The binder covers a largely helical surface of a HigA family addiction module antidote protein from Acidobacteriaceae, where nonpolar side chains lie beside an aspartate and a short loop.

Target sequence: MPIYNPAHPGLVLKDALEGANMTVTQFAGHIGVSRVTLSRVVNCRAGVTPEMSIKISQAFGQPSGDLWFKMQNAYDFWQASHKKQKPVRPLKLKVAA

The binder is an antibody Fv, starting from: VH: QVQLQESGPGLVKPSETLSLTCTVSGFSVTSANMHWVRQAPGKGLEWLGVIFKAGLTLYNTPFTSRLTISVDTSKNQFSLKLSSVTAADTAVYYCARADKGAFDHWGQGTLVTVSS VL: EIVLTQSPDFQSVTPKEKVTITCRASQSVEDYLHWYQQKPDQSPKLLIKHATTLESGIPSRFSGSGSGTDFTLTINSLEAEDAATYYCQQNYLGLVTFGQGTKLEIK

Structure prediction before any mutation:
Amino acid sequence: MPIYNPAHPGLVLKDALEGANMTVTQFAGHIGVSRVTLSRVVNCRAGVTPEMSIKISQAFGQPSGDLWFKMQNAYDFWQASHKKQKPVRPLKLKVAA
Amino acid sequence: QVQLQESGPGLVKPSETLSLTCTVSGFSVTSANMHWVRQAPGKGLEWLGVIFKAGLTLYNTPFTSRLTISVDTSKNQFSLKLSSVTAADTAVYYCARADKGAFDHWGQGTLVTVSS
Amino acid sequence: EIVLTQSPDFQSVTPKEKVTITCRASQSVEDYLHWYQQKPDQSPKLLIKHATTLESGIPSRFSGSGSGTDFTLTINSLEAEDAATYYCQQNYLGLVTFGQGTKLEIK
């Protein structure tokens, strides 16, 4: 489902960590990543990679590992689609009927 | 001003799904962390889970396979579904709002009895 | 899982006396511990948040103290309406647990 102006997944994670009373340091230790790596995601300075998405999903008991990666893709696509870009001309391909 | 009200069937058959709704007024359901807590007759309080403001859920360990908490922003409601119920799931179910982990507002509670 | 153990389970008390209920956590919860009062057939009511902060509208005869693993709810000069069951609750490291409850009755 497309989201108009979706939030960066880092903000969603930051909110959940605050609600769970966990620091970035504690959560980074829990999921086995460096604090710096996780801090960049939470502060919206890095995206959620597929590997990170799986780790976060496991921590929250989510059945699919791709939720956070899908949120990242939605965010990235919205950002890209609202930047001015040079149009690309369609290819003129003919296929035998 | 802030009000929470649980609703749903009071009787559920064993092996079926218990389904409850909490209707919220006085604030947006997406502006706070929302919890479900239950209390078996004559027993203490048992935390079931939370849905955080951004829609992420966290469930108490015994319930991770049976519990679903979801939100309906258009109705200002959040809900609980507990699958495969038994008599052990008979309880008063409360919805509650948390502020920094303290439950400052509770619904009145609704009794759900699991019986054939 | 962080286990909260309350003491006592039950206490029969005389009006106007001081009552102390304890809650011990199986590991430190810092100050993320809260106290509730529940009367028969009612929802729990928040009394004390974050170990020591009195919730708005709660009588000043209620107070909380402690941090880490050992916490105390105190009722100075007990009143008849304070007959209820009292619970502690923690929210440290994501999962929430409650103590088993302490029932107070009036002699």

All structures and binding outcomes here are computed from models of the complex, not measured. Numbering is sequential along each chain, with binder residues marked heavy or light. Each mutant is built on and compared with the parent sequence, the best design so far, which changes only when a mutant outranks it.

Q: Heavy Phe52 in CDR-H2 rests against target Ala16, Gly19 and Ala20, while heavy Thr57 grazes target Phe60. Would heavy F52K/T57S be predicted to bind more weakly or more strongly?

A: Far more weakly, with no reliable pose. Burying a charge on that nonpolar patch may be costly, though the substitutions are not separated.

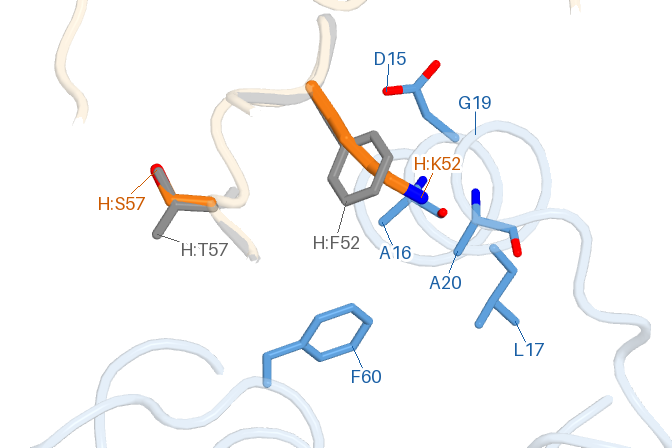
Heavy F52K/T57S is overlaid on the parent pose, with old side chains gray, new ones orange, and target residues, including Ala16, Gly19 and Phe60, blue. The close-ups each come from a single predicted structure, whose polar contacts are dashed; only those that persist from model to model count as bonds in the text.

Q: In CDR-L3, light Asn91 brushes target Ala20 and Asn21, and light Gly94 forms a backbone-to-backbone hydrogen bond with target Ala20. Would light N91H/G94W make the binder better?

A: Probably not; it looks worse, and its placement is uncertain. The added bulk may crowd the closely approaching backbones.

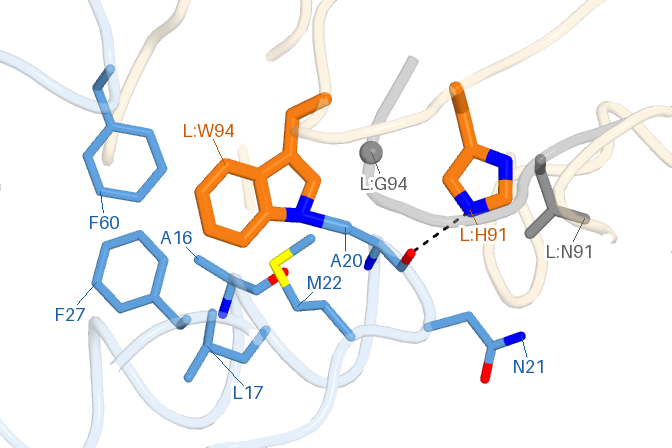
Light N91H/G94W is shown with target Ala20, Asn21 and Met22.

Q: Heavy Leu58 in CDR-H2 just reaches target Phe60, and light Tyr92 in CDR-L3 skims target Ala20, Asn21 and Gln26. Is heavy L58F with light Y92L a gain, a loss or a wash?

A: A predicted loss. Without a dependable pose, the faint original contacts explain little.

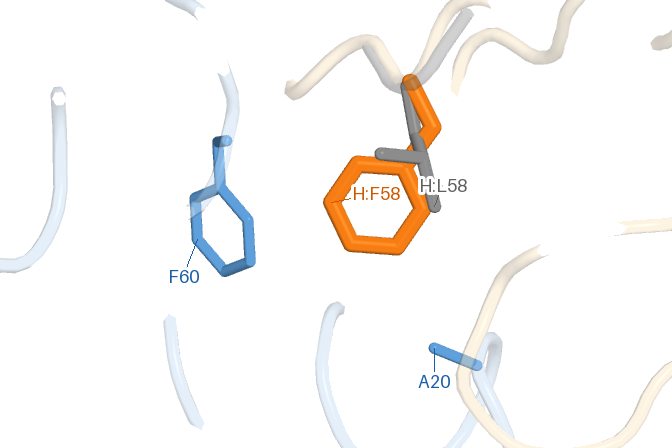
Heavy L58F is shown with target Ala20 and Phe60.

Q: Light Y92D alone replaces that same tyrosine beside target Ala20, Asn21 and Gln26. Is predicted binding diminished?

A: Yes, and the model settles on no clear pose. The ring may support CDR-L3 in a way that a small, charged side chain cannot.

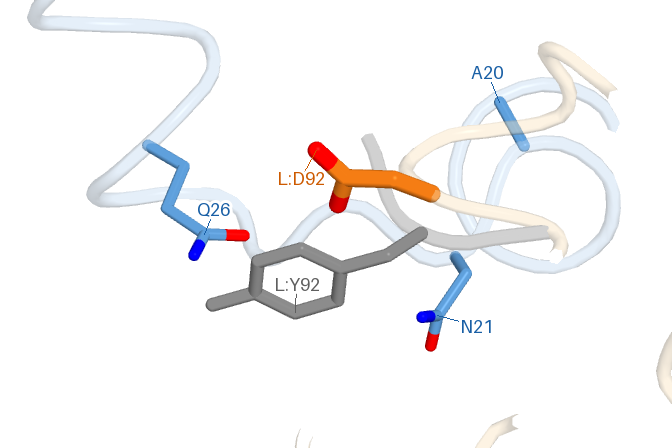
Light Y92D is overlaid on the parent pose near target Ala20, Asn21 and Gln26.

Q: Heavy Leu56 in CDR-H2 nestles among target Ala16, Phe60 and Trp68. Would heavy L56W bind more weakly or more strongly than the parent sequence?

A: Far more weakly, by prediction. No trustworthy pose emerges; tryptophan is probably too large for this hydrophobic hollow.

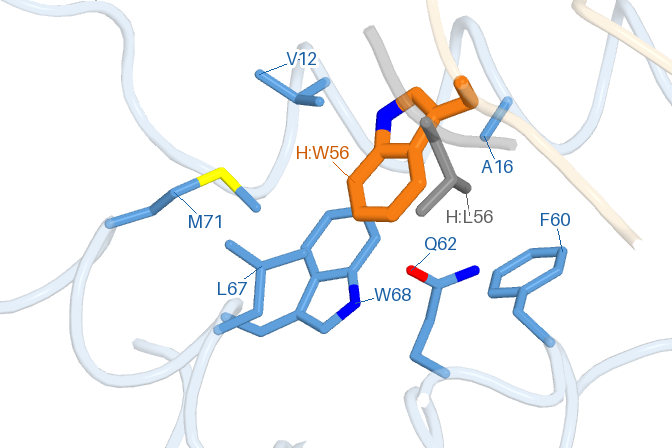
Heavy L56W is shown with target Ala16, Phe60 and Trp68.

Q: Heavy Phe52 covers target Ala16, Gly19 and Ala20, and light Asn91 grazes target Ala20 and Asn21. Would heavy F52H with light N91S improve the binder?

A: Probably not; it looks worse and cannot be placed reliably. Histidine may be too polar for the patch, although the serine could also contribute.

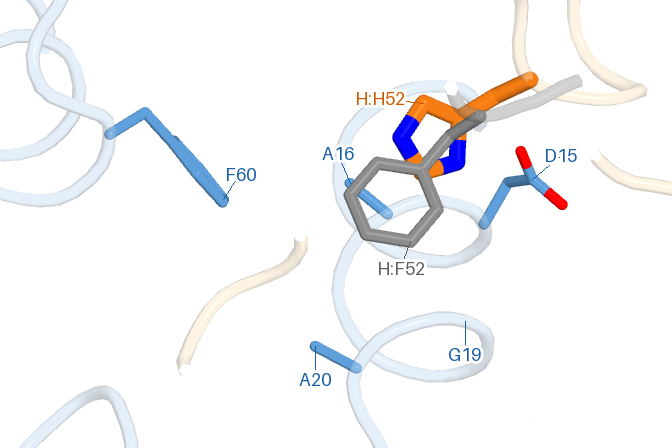
Heavy F52H is shown with target Ala16, Gly19 and Ala20.

Q: Heavy F52T/L58M replaces the same ring, along with the leucine bordering target Phe60. Gain, loss or wash?

A: A large computed loss, with the pose unresolved. Threonine probably covers too little of the helix, but its effect is not isolated.

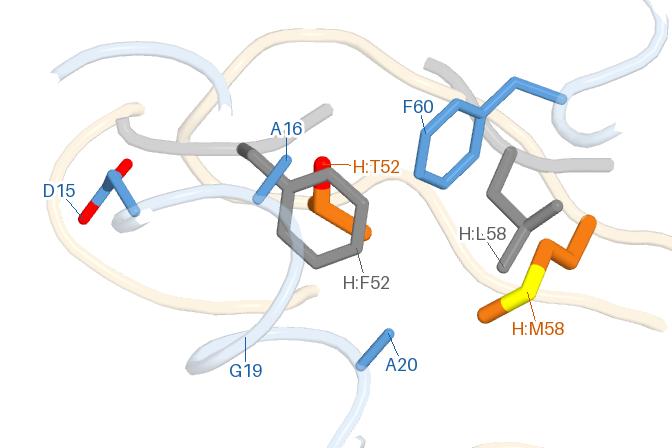
Heavy F52T/L58M is shown with target Ala16, Ala20 and Phe60.

Q: Light Tyr92 skims target Ala20, Asn21 and Gln26, while light Leu93 leans on target Met22. Does light Y92M/L93W diminish predicted binding?

A: Yes, and no convincing pose remains. Either losing the tyrosine or enlarging its neighbour could disturb CDR-L3.

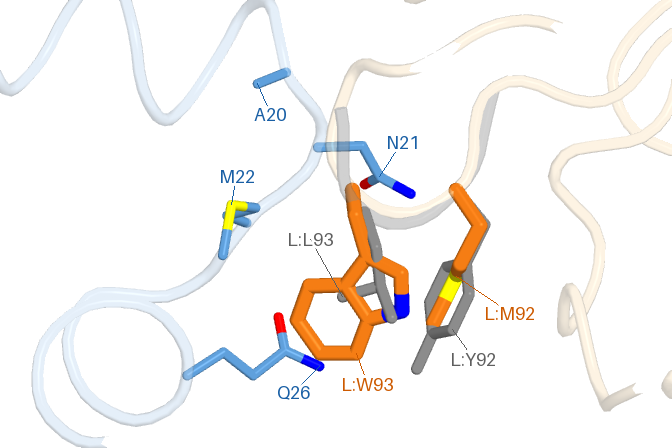
Light Y92M/L93W is overlaid on the parent pose near target Asn21, Met22 and Gln26.

Q: Heavy Phe52 lies over target Ala16, Gly19 and Ala20. Heavy Ala54, also in CDR-H2, touches target Val12 and makes a backbone hydrogen bond to target Asp15. Would heavy F52Y/A54L bind more weakly or more strongly?

A: Far more strongly, by prediction, and it becomes the parent sequence. Heavy Leu54 keeps the hydrogen bond and spreads across target Leu11, Val12 and Asp15, while heavy Tyr52 covers target Ala16 and Gly19. The leucine's wider packing is a plausible reason, though both substitutions arrive together.

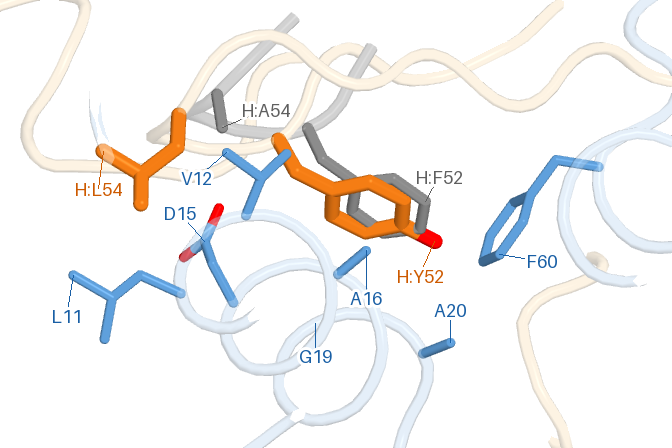
Heavy F52Y/A54L is shown with target Leu11, Val12, Asp15 and Ala16.

Q: Heavy Leu54 now contacts target Leu11, Val12 and Asp15. Would heavy L54K make the binder better?

A: Probably not; it looks worse. Lysine retains the backbone hydrogen bond but misses target Leu11, and heavy Lys53 loses its salt bridge to target Asp15. Light Leu93 gains contact with target Gln26, apparently too little to compensate.

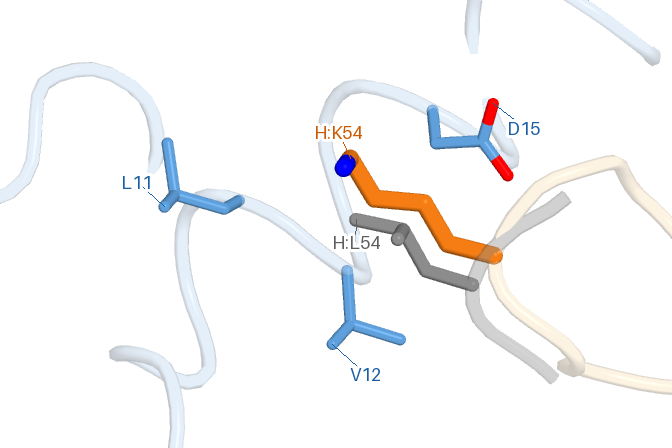
Heavy L54K is shown with target Leu11, Val12 and Asp15.

Q: Heavy Tyr52 sits on target Ala16 and Gly19, and heavy Leu56 meets target Ala16, Phe60 and Trp68. Is heavy Y52H/L56M a gain, a loss or a wash?

A: A large predicted loss, without a credible pose. A smaller, more polar ring and a more flexible chain may loosen adjacent packing sites.

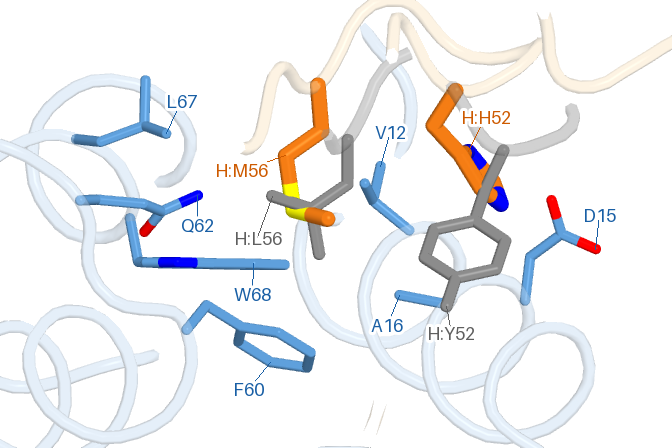
Heavy Y52H/L56M is shown with target Ala16, Phe60 and Trp68.

Q: Heavy Asn33 in CDR-H1 brushes target Gly19, and light Tyr32 in CDR-L1 rests on target Asn21. Does heavy N33L with light Y32T diminish modelled binding?

A: Yes. Heavy Leu33 presses on target Gly19, but light Thr32 makes no lasting contact. Heavy Tyr52 shifts from target Gly19 to Asp15, and heavy Leu58 reaches target Gln62. Target Asp15 loses its salt bridge with heavy Lys53 and its packing with heavy Leu54, so the losses plausibly outweigh the gains.

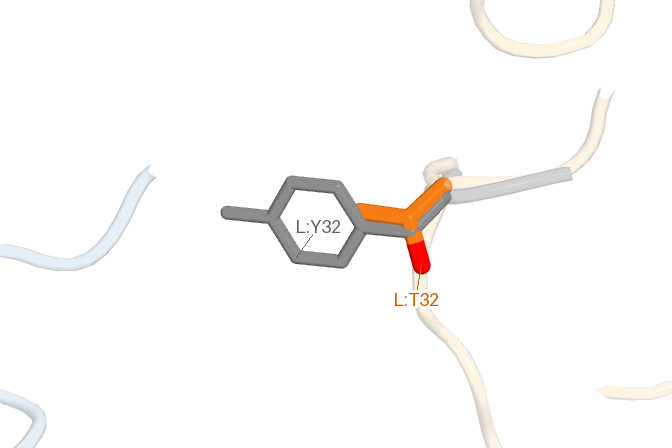
Light Y32T is shown with the old binder overlaid on the new pose and no target residue close enough to draw.

Q: Heavy L54R replaces the leucine lying across target Leu11, Val12 and Asp15. Is binding expected to be weaker or stronger?

A: Far weaker. Arginine touches the same residues and forms a salt bridge with target Asp15, but that aspartate loses its backbone hydrogen bonds to heavy positions 53 and 54, plus its packing and salt bridge with heavy Lys53. Disrupting this network probably costs more than is gained where heavy Lys100 meets target Asn21 and light Leu93 meets target Gln26.

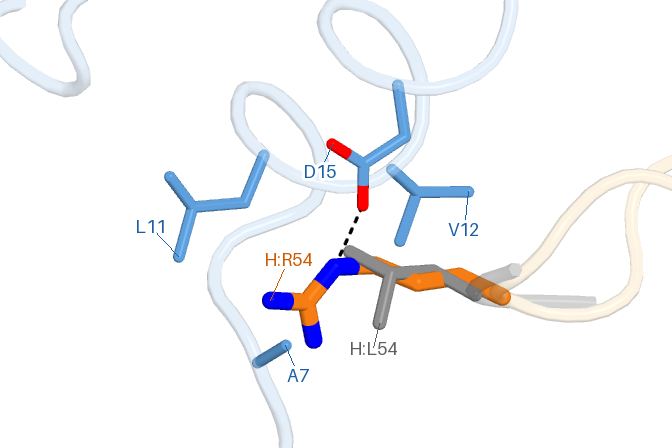
Heavy L54R is shown with target Leu11, Val12 and Asp15.

Q: Heavy Asn33 grazes target Gly19, and heavy Tyr52 covers target Ala16 and Gly19. Would heavy N33D/Y52F improve the binder?

A: Probably, yes, and it becomes the parent sequence. Heavy Phe52 keeps the tyrosine's contacts, while heavy Asp33 puts a like charge near target Asp15, which is normally unfavorable. The contacts do not explain this predicted gain.

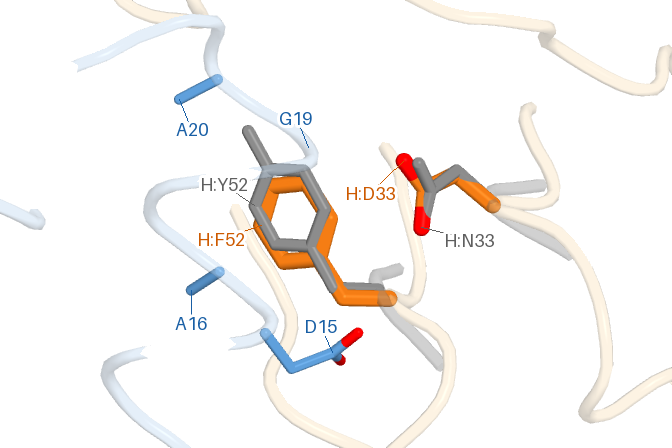
Heavy N33D/Y52F is shown with target Asp15, Ala16 and Gly19.

Q: Heavy Phe52 rests on target Ala16 and Gly19, while heavy Lys53 holds target Asp15 through packing, a salt bridge and a backbone hydrogen bond. Is heavy F52N/K53F a gain, a loss or a wash?

A: A computed loss, in a different pose. Heavy Phe53 lands on target Tyr4, Pro6 and Ala74, and heavy Asn52 only brushes target Met71. Replacing both residues probably frees CDR-H2 from its original site.

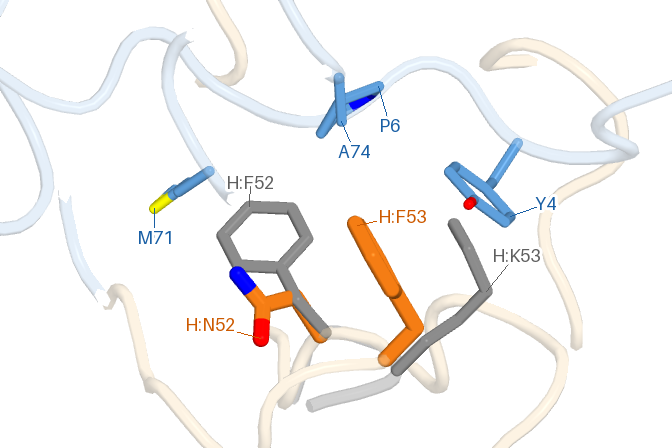
Heavy F52N/K53F is shown with target Tyr4, Pro6, Met71 and Ala74, the old binder overlaid on the new pose.

Q: Heavy Leu56 sits among target Ala16, Phe60 and Trp68. Is predicted binding diminished by heavy L56I?

A: No, it is enhanced, and this mutant becomes the parent sequence. Isoleucine keeps those contacts and adds target Val12, although heavy Leu54 slips off target Leu11. Branching nearer the backbone seems to fit the hollow better.

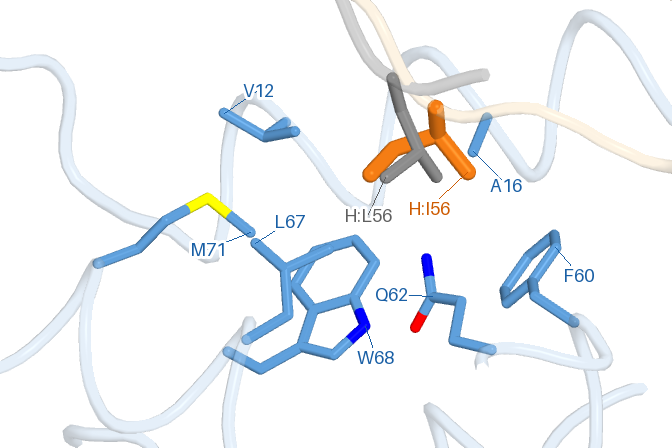
Heavy L56I is shown with target Val12, Ala16, Phe60 and Trp68.

Q: Light Gly94 hydrogen-bonds to the backbone of target Ala20. Would light G94L bind more weakly or more strongly?

A: Far more weakly, by prediction. The bond survives, light Leu94 contacts target Met22, and light Asn91 gains a backbone hydrogen bond to target Asn21, so the contacts leave the result unexplained. The loop may need a backbone shape that glycine adopts more easily.

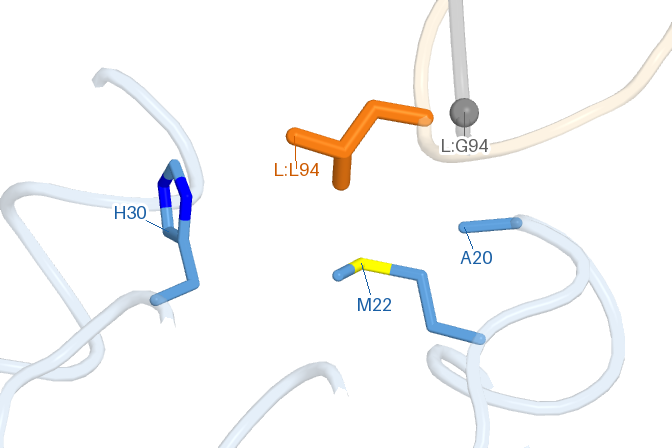
Light G94L is shown with target Ala20, Met22 and His30.

The highest-ranked design carries heavy N33D/A54L/L56I relative to the start. It has a confidently modelled interface and is predicted to bind far better.

Final sequence: VH: QVQLQESGPGLVKPSETLSLTCTVSGFSVTSADMHWVRQAPGKGLEWLGVIFKLGITLYNTPFTSRLTISVDTSKNQFSLKLSSVTAADTAVYYCARADKGAFDHWGQGTLVTVSS VL: EIVLTQSPDFQSVTPKEKVTITCRASQSVEDYLHWYQQKPDQSPKLLIKHATTLESGIPSRFSGSGSGTDFTLTINSLEAEDAATYYCQQNYLGLVTFGQGTKLEIK

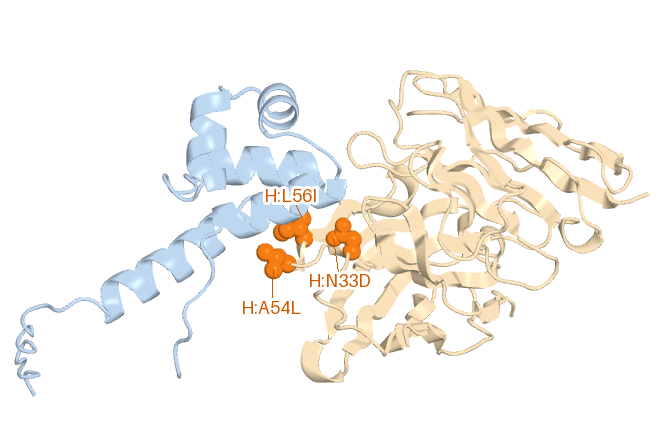
The final complex shows the target in pale blue and the binder in pale orange, with side chains that differ from the start as orange spheres.

The predictions favor an interface carried mainly by CDR-H2. Heavy position 52 suits phenylalanine or tyrosine, lying over target Ala16 and Gly19, and heavy Lys53 supplies the charge partner for target Asp15. Heavy position 54 suits leucine against target Val12, with its backbone hydrogen bond to target Asp15 intact. Heavy position 56 prefers isoleucine to leucine beside target Phe60 and Trp68. Heavy Asp33 is present in the best design, but its own contribution is unknown.

On the light chain, the predictions favor keeping Gly94 against target Ala20 and Tyr92 at the rim, and less certainly Tyr32 on target Asn21. They argue against a positive charge at heavy 54, a bulky ring at heavy 56 and large side chains at light 94. Smaller polar or charged residues at heavy 52 also look unfavorable, although each appears only alongside another substitution.